The target is FlgA, the flagellar basal body P-ring formation chaperone of Enterobacter: MTQVDDVVGMTVKRRIRDRQPITKHQLDMPLLVERGQRVMMVAVQNGVEARTVGEAMKKGRKGETIKVKNQSSGKVVTAVVTERGVVQTVNDSTL

The starting binder is an antibody Fv: VH: EVQLQQSGTVLARPGASVKMSCEASGYTADNYGIHWVKQRPGQGLEWIGAIWSASGRISYIQKFKGKAKLTAVTSTTSVYMELSSLTNEDSAVYYCTLENFPYGDYYWGQGTLVTVSA VL: EIVLTQSPVTLSVTPGDSVSLSCRASRDIEKNLHWFQQTSHESPRLLIKYASESVSGIPSRFSGSGSGTDFTLSINSVETEDFGMYFCQQVLIDVPTFGGGTKLEIK

This is the structural model for those sequences.
């Protein structure tokens, strides 16, 4: 059985030992951002990378989308966790 | 506790190249930038470029593209800057500095003096 | 590309005076501005980060204010060790430029 993203809800009669692949991937992904953590918010426009300080509003692993509060403006935006302590705003958002 | 040690004074002739080093120790942050800054005698601070630890990205101000080349040794905290085609305008002190983004703290090396003379 | 204009270029004061140094950005940089001090023959040191945040080990007589395009570094009761150069730096974009500096000198 290959790894499948939709293993949830599948009950294999033999079950068992095979349900690990998806869970194993999720268990091996570290938290890169914790709730309340001060993070770098990155936006790229016209080839220029802008950076500012934000506060993560929930924990996240690489690739997860979380809300982040811009420390300077107080504005809450949606961003993708890219690296430890780093989030990138989604394409139609600014810092 | 955070310390940046830079390589020693360089005396060079016009047209030569120089490679200088910056070694950082005593820091624990996972996300940082190593920046390079030029200062001619009696002049202000001029940002050259940086290497960003998380992404490995290197950025330069336009004036130094083609003049400066930044490199880093994988697995160490050593960063190098090479300046090519030296002229008298390159005579300056060159600082490296470590920024622990997003906290904004800066730690400076002692500077490397480069003197270019015929 | 973001230009920072510092004023005055030179400020002459007597120890004990309180002073303000100005930094103006060519565009809105929110609070993404740092202040550095450089006394003669030494590396710069960070005084204020993100416009107004304090830095460990820096005397409380240094404070910063401002947001957007206009920023101020304030020194309450200048001491003899404070004479030297002061630079602002924008840290909004990945080419974090410096202002031209203000020289604080004894009158």
């Amino acid at each position: 059985m290959t790894q499948v993203d939709d293993v949830v809800g599948m009950t294999v009669k033999r079950r068992i030992r095979d349900r690990q692949p998806i869970t194993k991937h999720q268990l091996d992904m570290p938290l890169l951002v914790e709730r309340g953590q001060r993070v770098m918010m990155v936006a790229v426009q016209n080839g220029v990378e802008a950076r500012t300080v934000g506060e993560a509003m929930k924990k996240g692993r690489k690739g997860e989308t979380i809300k982040v509060k811009n420390q300077s403006s107080g504005k809450v935006v949606t961003a993708v966790v890219t690296e430890r302590g780093v989030v990138q705003t989604v394409n139609d958002s600014t810092l | 506790e955070v310390q940046l040690q830079q390589s020693g004074t360089v005396l060079a002739r016009p047209g030569a190249s120089v490679k200088m080093s910056c070694e950082a120790s005593g820091y624990t942050a996972d996300n940082y930038g190593i920046h390079w800054v030029k200062q001619r005698p009696g002049q202000g601070l001029e940002w050259i470029g940086a290497i960003w630890s998380a992404s490995g990205r290197i950025s330069y101000i336009q004036k130094f593209k083609g003049k400066a080349k930044l490199t880093a040794v994988t697995s160490t905290t050593s960063v190098y800057m090479e300046l090519s085609s030296l002229t008298n305008e390159d005579s300056a002190v060159y600082y490296c500095t470590l920024e622990n983004f997003p906290y904004g703290d800066y730690y400076w090396g002692q500077g490397t003096l480069v003197t270019v003379s015929a | 590309e973001i230009v920072l204009t510092q004023s005055p270029v030179t400020l002459s004061v007597t120890p004990g005076d309180s002073v303000s140094l100005s930094c103006r950005a060519s565009r809105d940089i929110e609070k993404n501005l740092h202040w550095f001090q450089q006394t003669s023959h030494e590396s710069p040191r960070l005084l204020i980060k993100y416009a107004s945040e304090s830095v460990s080990g820096i005397p409380s007589r240094f404070s910063g204010s401002g947001s957007g395009t206009d920023f101020t570094l304030s020194i309450n009761s200048v001491e003899t060790e404070d004479f030297g150069m002061y630079f602002c730096q924008q840290v909004l974009i990945d080419v974090p430029t410096f202002g031209g500096g203000t020289k604080l000198e004894i009158k």

The site lies on FlgA's strands and adjoining loops. VH meets the strand from R38 to M40, along with E49, R51, E83 and R84. VL runs along E49 to V53 and reaches R38 and the stretch from N70 to S72. Numbering is sequential along each chain, with no antibody scheme; binder residues are marked VH or VL, and unmarked ones belong to FlgA. Every structure and binding effect described here is computed rather than measured.

The first trial pairs VH F101Y with VL Y50D. Given these substitutions, the binder is predicted to bind far worse than the starting design. VH F101, in CDR-H3, rests against M40 and R51, and VL Y50, in CDR-L2, against R38 and V53. The variant cannot be placed reliably on the target. A hydroxyl near methionine or a charge near valine could each be costly, but their effects cannot be separated. Neither is kept.

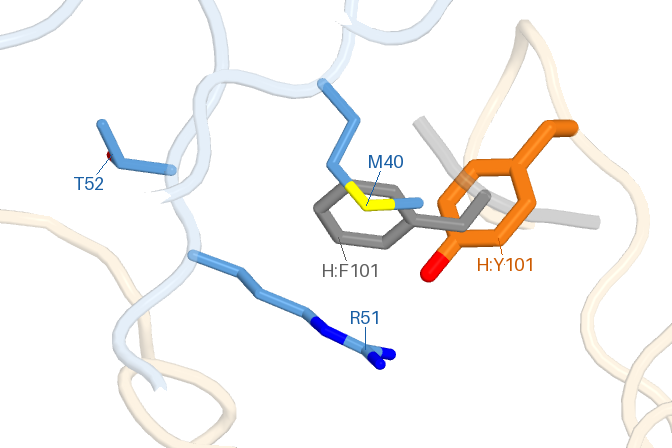
VH F101Y near M40, R51 and T52, with the variant laid onto the earlier pose; in close-ups the old side chain is gray, the new one orange and target residues blue. Only one of the repeated predictions is pictured each time, with dashes for its possible hydrogen bonds; the discussion ignores those that don't recur across predictions.

In the next trial, VL I93N renders the binder far less potent in prediction. The CDR-L3 isoleucine only grazes V48, E49 and A50, yet asparagine leaves no dependable binding pose. Such light contact hardly explains the loss; perhaps a nonpolar side chain here also helps shape the loop. The starting design stays.

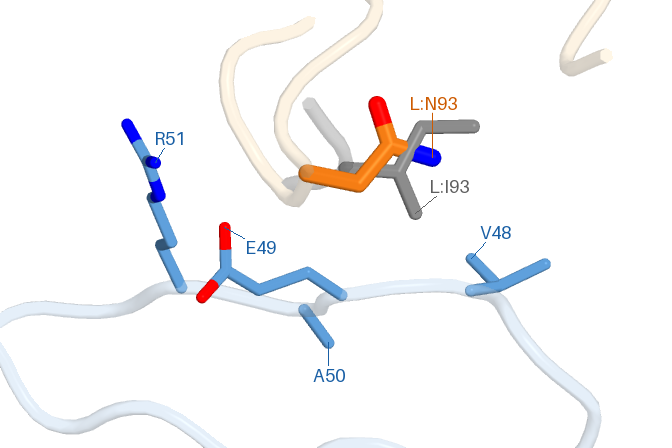
VL I93N near V48, E49, A50 and R51, with the variant laid onto the earlier pose.

The modelled grip of the variant carrying VL K31N and VL D94S tightens. VL D94, in CDR-L3, pairs its backbone with that of E49 but brings its negative charge close to the glutamate's. Serine keeps the pairing, removes the like charge and adds hydrogen bonds to E49. In CDR-L1, VL N31 still leans on S72 but lacks the backbone hydrogen bond seen with lysine. The pose shifts, and VH F101 trades R51 for V86. Relieved repulsion is a plausible cause, though neither substitution is tested alone. Both are carried forward in the best design so far.

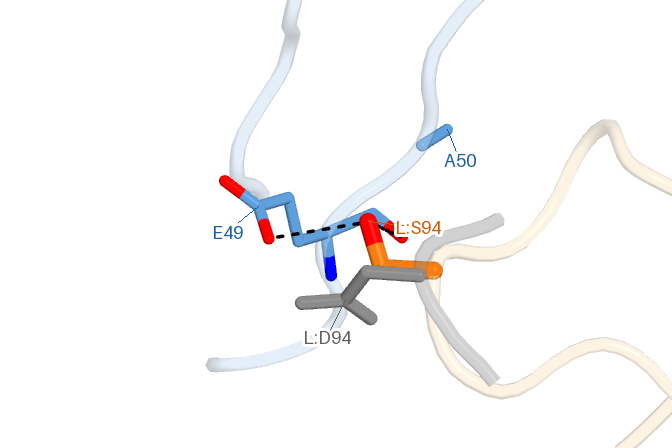
VL D94S beside E49 and A50, with the old binder laid onto the new pose.

Following VL N31K and VL I93N, predicted affinity decreases sharply relative to the best design so far. VL N31 touches S72, and VL I93 now sits against V48 and A50; the variant has no trustworthy placement. Since the starting design accommodates the lysine, and VL I93N has already caused a large loss alone, the asparagine at VL 93 is the likelier cause. Both are dropped.

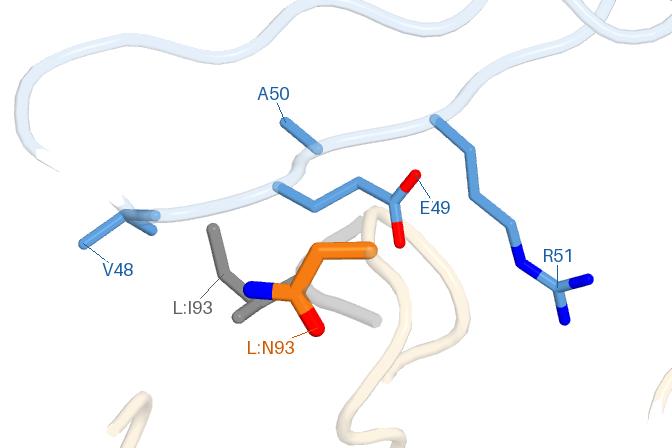
VL I93N beside V48, E49, A50 and R51, with the variant laid onto the earlier pose.

Consider VL L92F, which tends to leave predicted binding alone. Like leucine, phenylalanine lies against A50 and hydrogen-bonds to R51 backbone to backbone, and it also reaches L95. As the pose adjusts, VH A54 meets E83 and VL E30 bonds to T52, while VL S94 loses its added hydrogen bonds to E49. Gains and losses seem to cancel, and leucine stays.

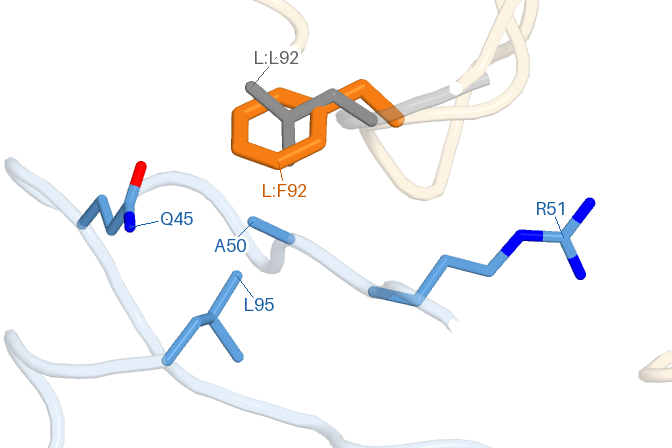
VL L92F with target residues Q45, A50, R51 and L95.

If the binder is given VH E99F, it is expected to bind no differently. The CDR-H3 glutamate forms a salt bridge with R51, whereas phenylalanine merely brushes that arginine. The binder resettles, gaining contacts with Q37, R84 and M40 through CDR-H1 and CDR-H2, while losing others, including the salt bridge from VL E53 to R38. This rearrangement may compensate for the missing charge. The substitution is not kept.

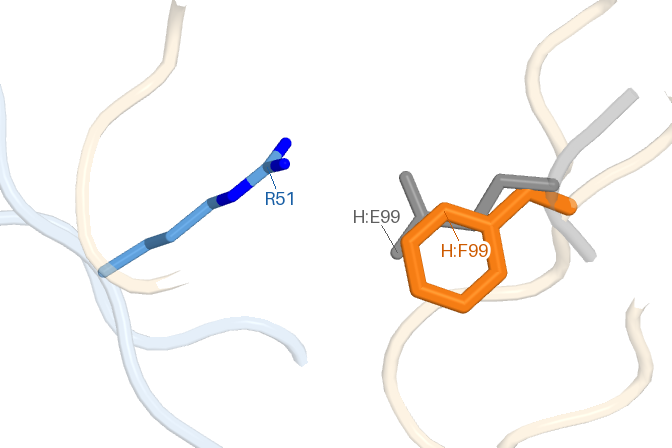
VH E99F next to target R51.

VL E53F is predicted to render the binder far less potent. It replaces the CDR-L2 glutamate that pairs with R38, and no convincing complex emerges. Phenylalanine cannot balance the arginine's charge, and its bulk may be hard to accommodate. Glutamate stays.

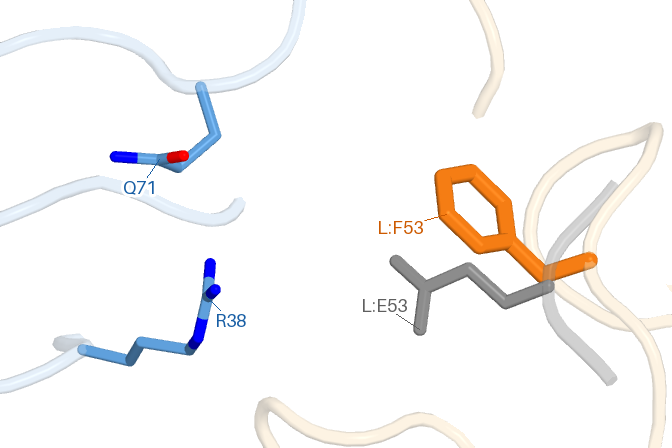
VL E53F with target R38 and Q71.

The predicted grip of the VH P102L variant neither tightens nor loosens. Leucine preserves this CDR-H3 position's backbone hydrogen bond to R38 and its contact with R38, V39 and M40, so proline's ring appears dispensable. A shift in pose returns VH F101 to R51 and restores the bond from VL N31 to S72, but breaks the salt bridges of VH R57 with E49 and VL E53 with R38. Proline is retained.

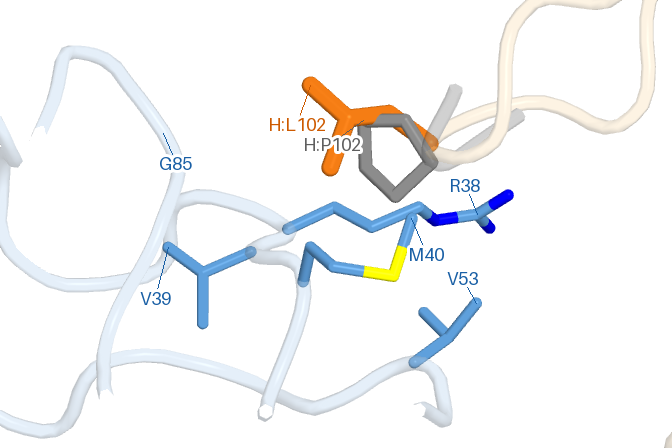
VH P102L among target R38, V39, M40, V53 and G85.

With VH Y103Q and VL E30H together, computed affinity falls far below that of the best design so far. VH Y103 lays its ring against R38, while VL E30 hydrogen-bonds to N70 and touches S72. The variant's position on FlgA is uncertain. Losing an aromatic face beside arginine could matter, as could disturbing the CDR-L1 hydrogen bond, and this trial cannot distinguish them. Neither is kept.

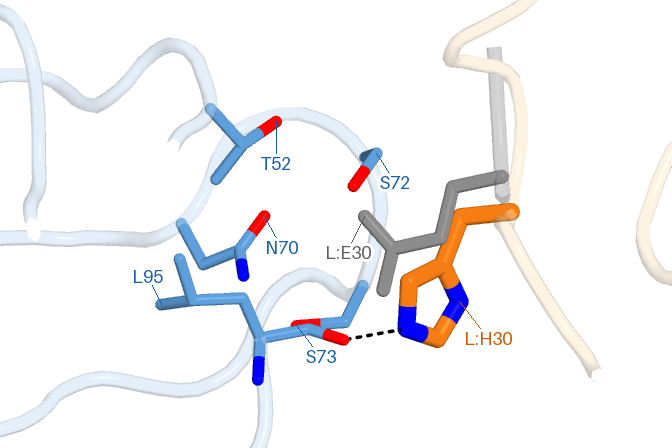
VL E30H with target T52, N70, S72, S73 and L95.

Consider VH G56T, which is expected to leave binding about where it is. Neither glycine nor threonine at this CDR-H2 position makes lasting contact with FlgA, which fits the outcome. Elsewhere, VH F101 leaves V86 and VL S94 gives up a hydrogen bond to the E49 backbone, at no evident cost. Glycine stays.

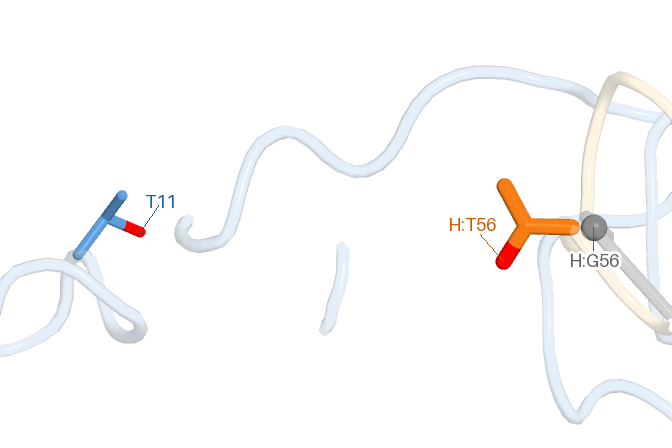
VH G56T shown with target T11.

If the binder is given VL E53G, it is predicted to bind worse. Glycine loses the salt bridge to R38 and offers nothing in its place. The pose moves, adding VH contacts with M40, E83 and R51 but losing those with V39, V86 and the R84 backbone. Since both a large and a minimal uncharged replacement fare worse, the acid itself probably helps, although other variants have lost this bridge without penalty. Glutamate is again retained.

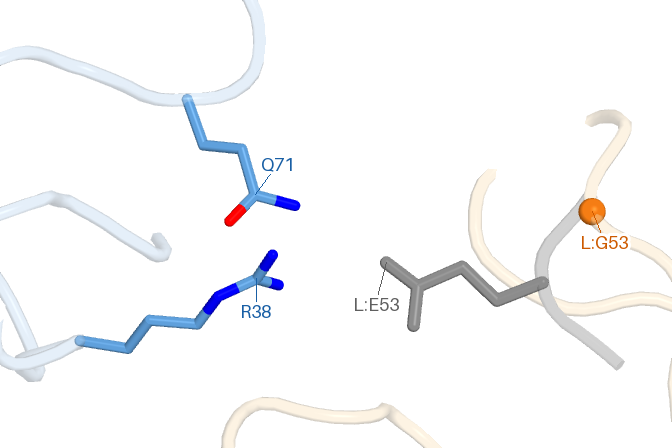
VL E53G beside target R38 and Q71.

VL I93L renders the binder more potent in the model. Isoleucine contacts V48 and A50, whereas leucine contacts only V48, and VH F101 slips away from V86. The contacts do not explain the gain. Leucine keeps the nonpolar character that asparagine lacks, and its different branching may suit the loop better. This becomes the best design so far.

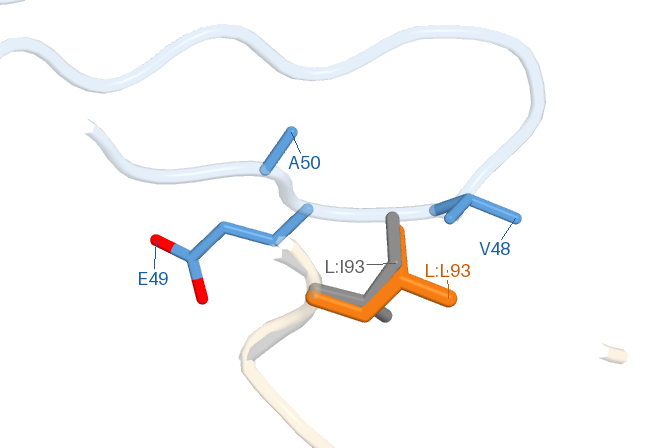
VL I93L against target V48, E49 and A50.

The computed grip of the VH W52R variant tightens. Tryptophan in CDR-H2 lies against R51; arginine instead forms salt bridges with E49 and E83. VL N32 also settles against T52. A long, positively charged side chain seems to suit this acidic patch better than an aromatic ring does. The substitution joins the best design so far.

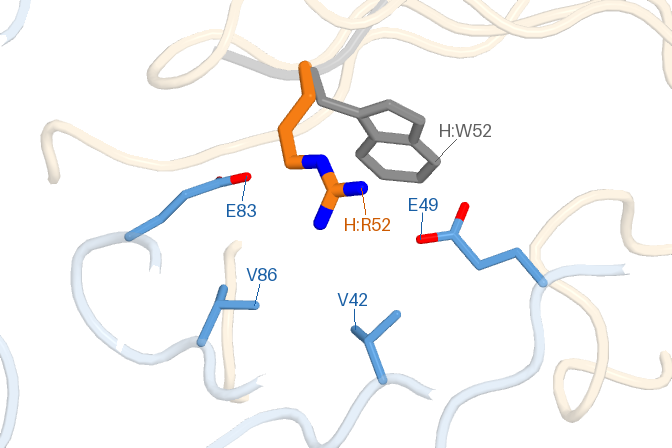
VH W52R among V42, E49, E83 and V86, with the old binder laid onto the new pose.

Following VL Y50I, predicted affinity is maintained. Tyrosine covers both R38 and V53, while isoleucine keeps only V53, and VH P102 loses its backbone hydrogen bond to R38. The tyrosine's contact with the arginine therefore appears nonessential. With no clear gain, the substitution is not adopted.

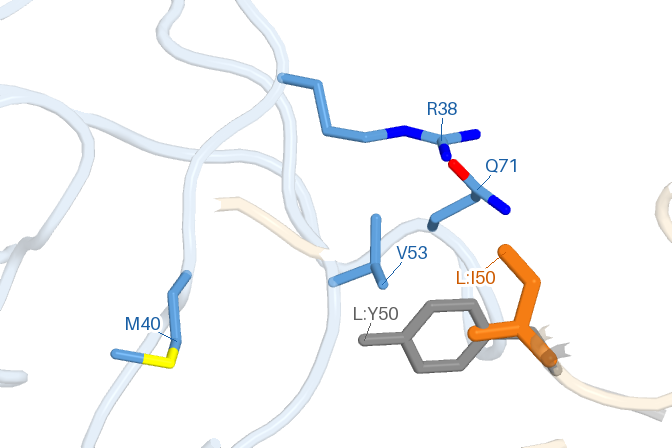
VL Y50I with target R38, M40, V53 and Q71.

Consider VH P102E with VL Y50Q, a pair that tends to leave modelled binding unchanged. Glutamate only skims Q37 and R38, giving up proline's backbone bond and close fit along the strand. Glutamine retains V53 but not R38, and VH Y103 also leaves that arginine. New contacts, from VH N31 to R84, VH R52 to M40 and VH F101 to V86, may make up the difference. Neither substitution is kept.

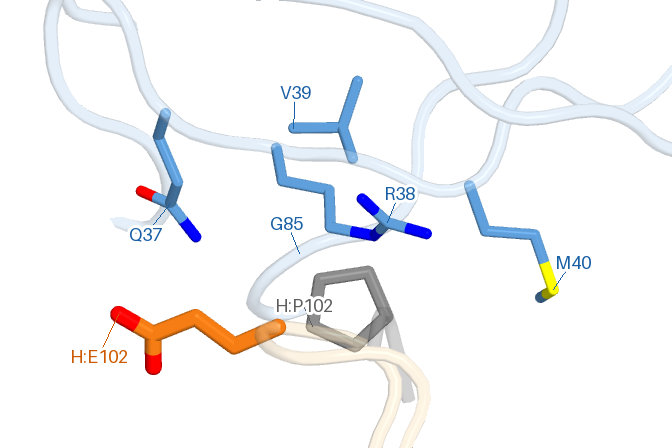
VH P102E near target Q37, R38, V39, M40 and G85.

If the binder is given VH N31Y and VH R52S, it is expected to bind worse. VH N31, in CDR-H1, hydrogen-bonds to E83 and the R84 backbone; tyrosine exchanges those bonds for packing against R84 and G85. Serine is short and uncharged, and loses arginine's salt bridges to E49 and E83. That loss fits the earlier gain from VH W52R, but the tyrosine may share responsibility. Both are dropped.

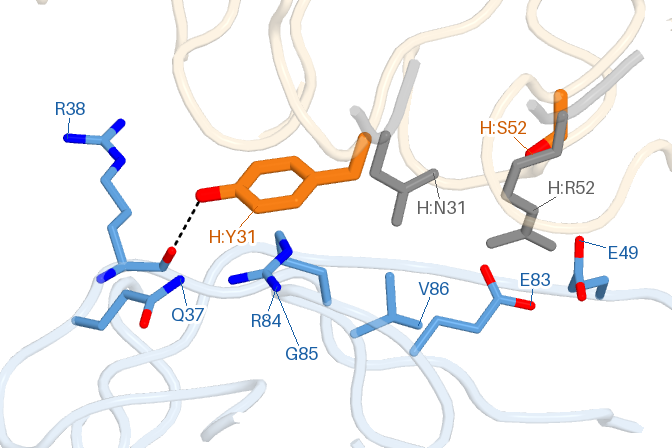
VH N31Y and VH R52S with target Q37, R38, E49, E83, R84, G85 and V86.

The best design overall carries VH W52R, VL K31N, VL I93L and VL D94S. It has a confidently modelled interface and is predicted to bind far better than the starting design. Its sequence is: VH: EVQLQQSGTVLARPGASVKMSCEASGYTADNYGIHWVKQRPGQGLEWIGAIRSASGRISYIQKFKGKAKLTAVTSTTSVYMELSSLTNEDSAVYYCTLENFPYGDYYWGQGTLVTVSA VL: EIVLTQSPVTLSVTPGDSVSLSCRASRDIENNLHWFQQTSHESPRLLIKYASESVSGIPSRFSGSGSGTDFTLSINSVETEDFGMYFCQQVLLSVPTFGGGTKLEIK

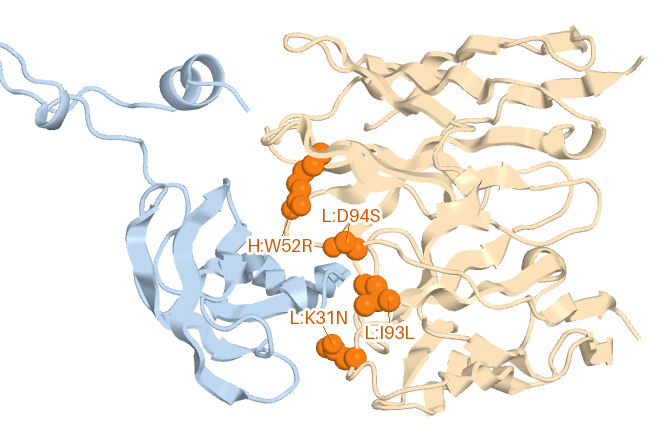
The final complex, with FlgA pale blue, the binder pale orange and side chains that differ from the start as orange spheres.

Against this face of FlgA, the predictions favor matching charges around a backbone pairing with the strand at E49 and R51. They prefer arginine at VH 52 to span E49 and E83, and glutamate at VL 53 opposite R38. In CDR-L3, VL 92 and VL 94 supply the backbone bonds, with leucine or phenylalanine at the former and a nonpolar residue, best leucine, at VL 93. Neutral serine at VL 94 looks preferable to an acid beside E49, though it is tested only alongside VL K31N.

VH D30 and VH N31 add polar contacts at E83 and R84, VL N32 bonds to T52, and CDR-H3 lies against R38 to M40 and R51. VH 56, VH 99, VH 102 and VL 50 tolerate some change without predicted benefit. The predictions argue against asparagine at VL 93 and against removing the acid at VL 53. They also disfavor VH F101Y with VL Y50D, VH Y103Q with VL E30H, and VH N31Y with VH R52S, but only as pairs, since none of those substitutions is tested alone.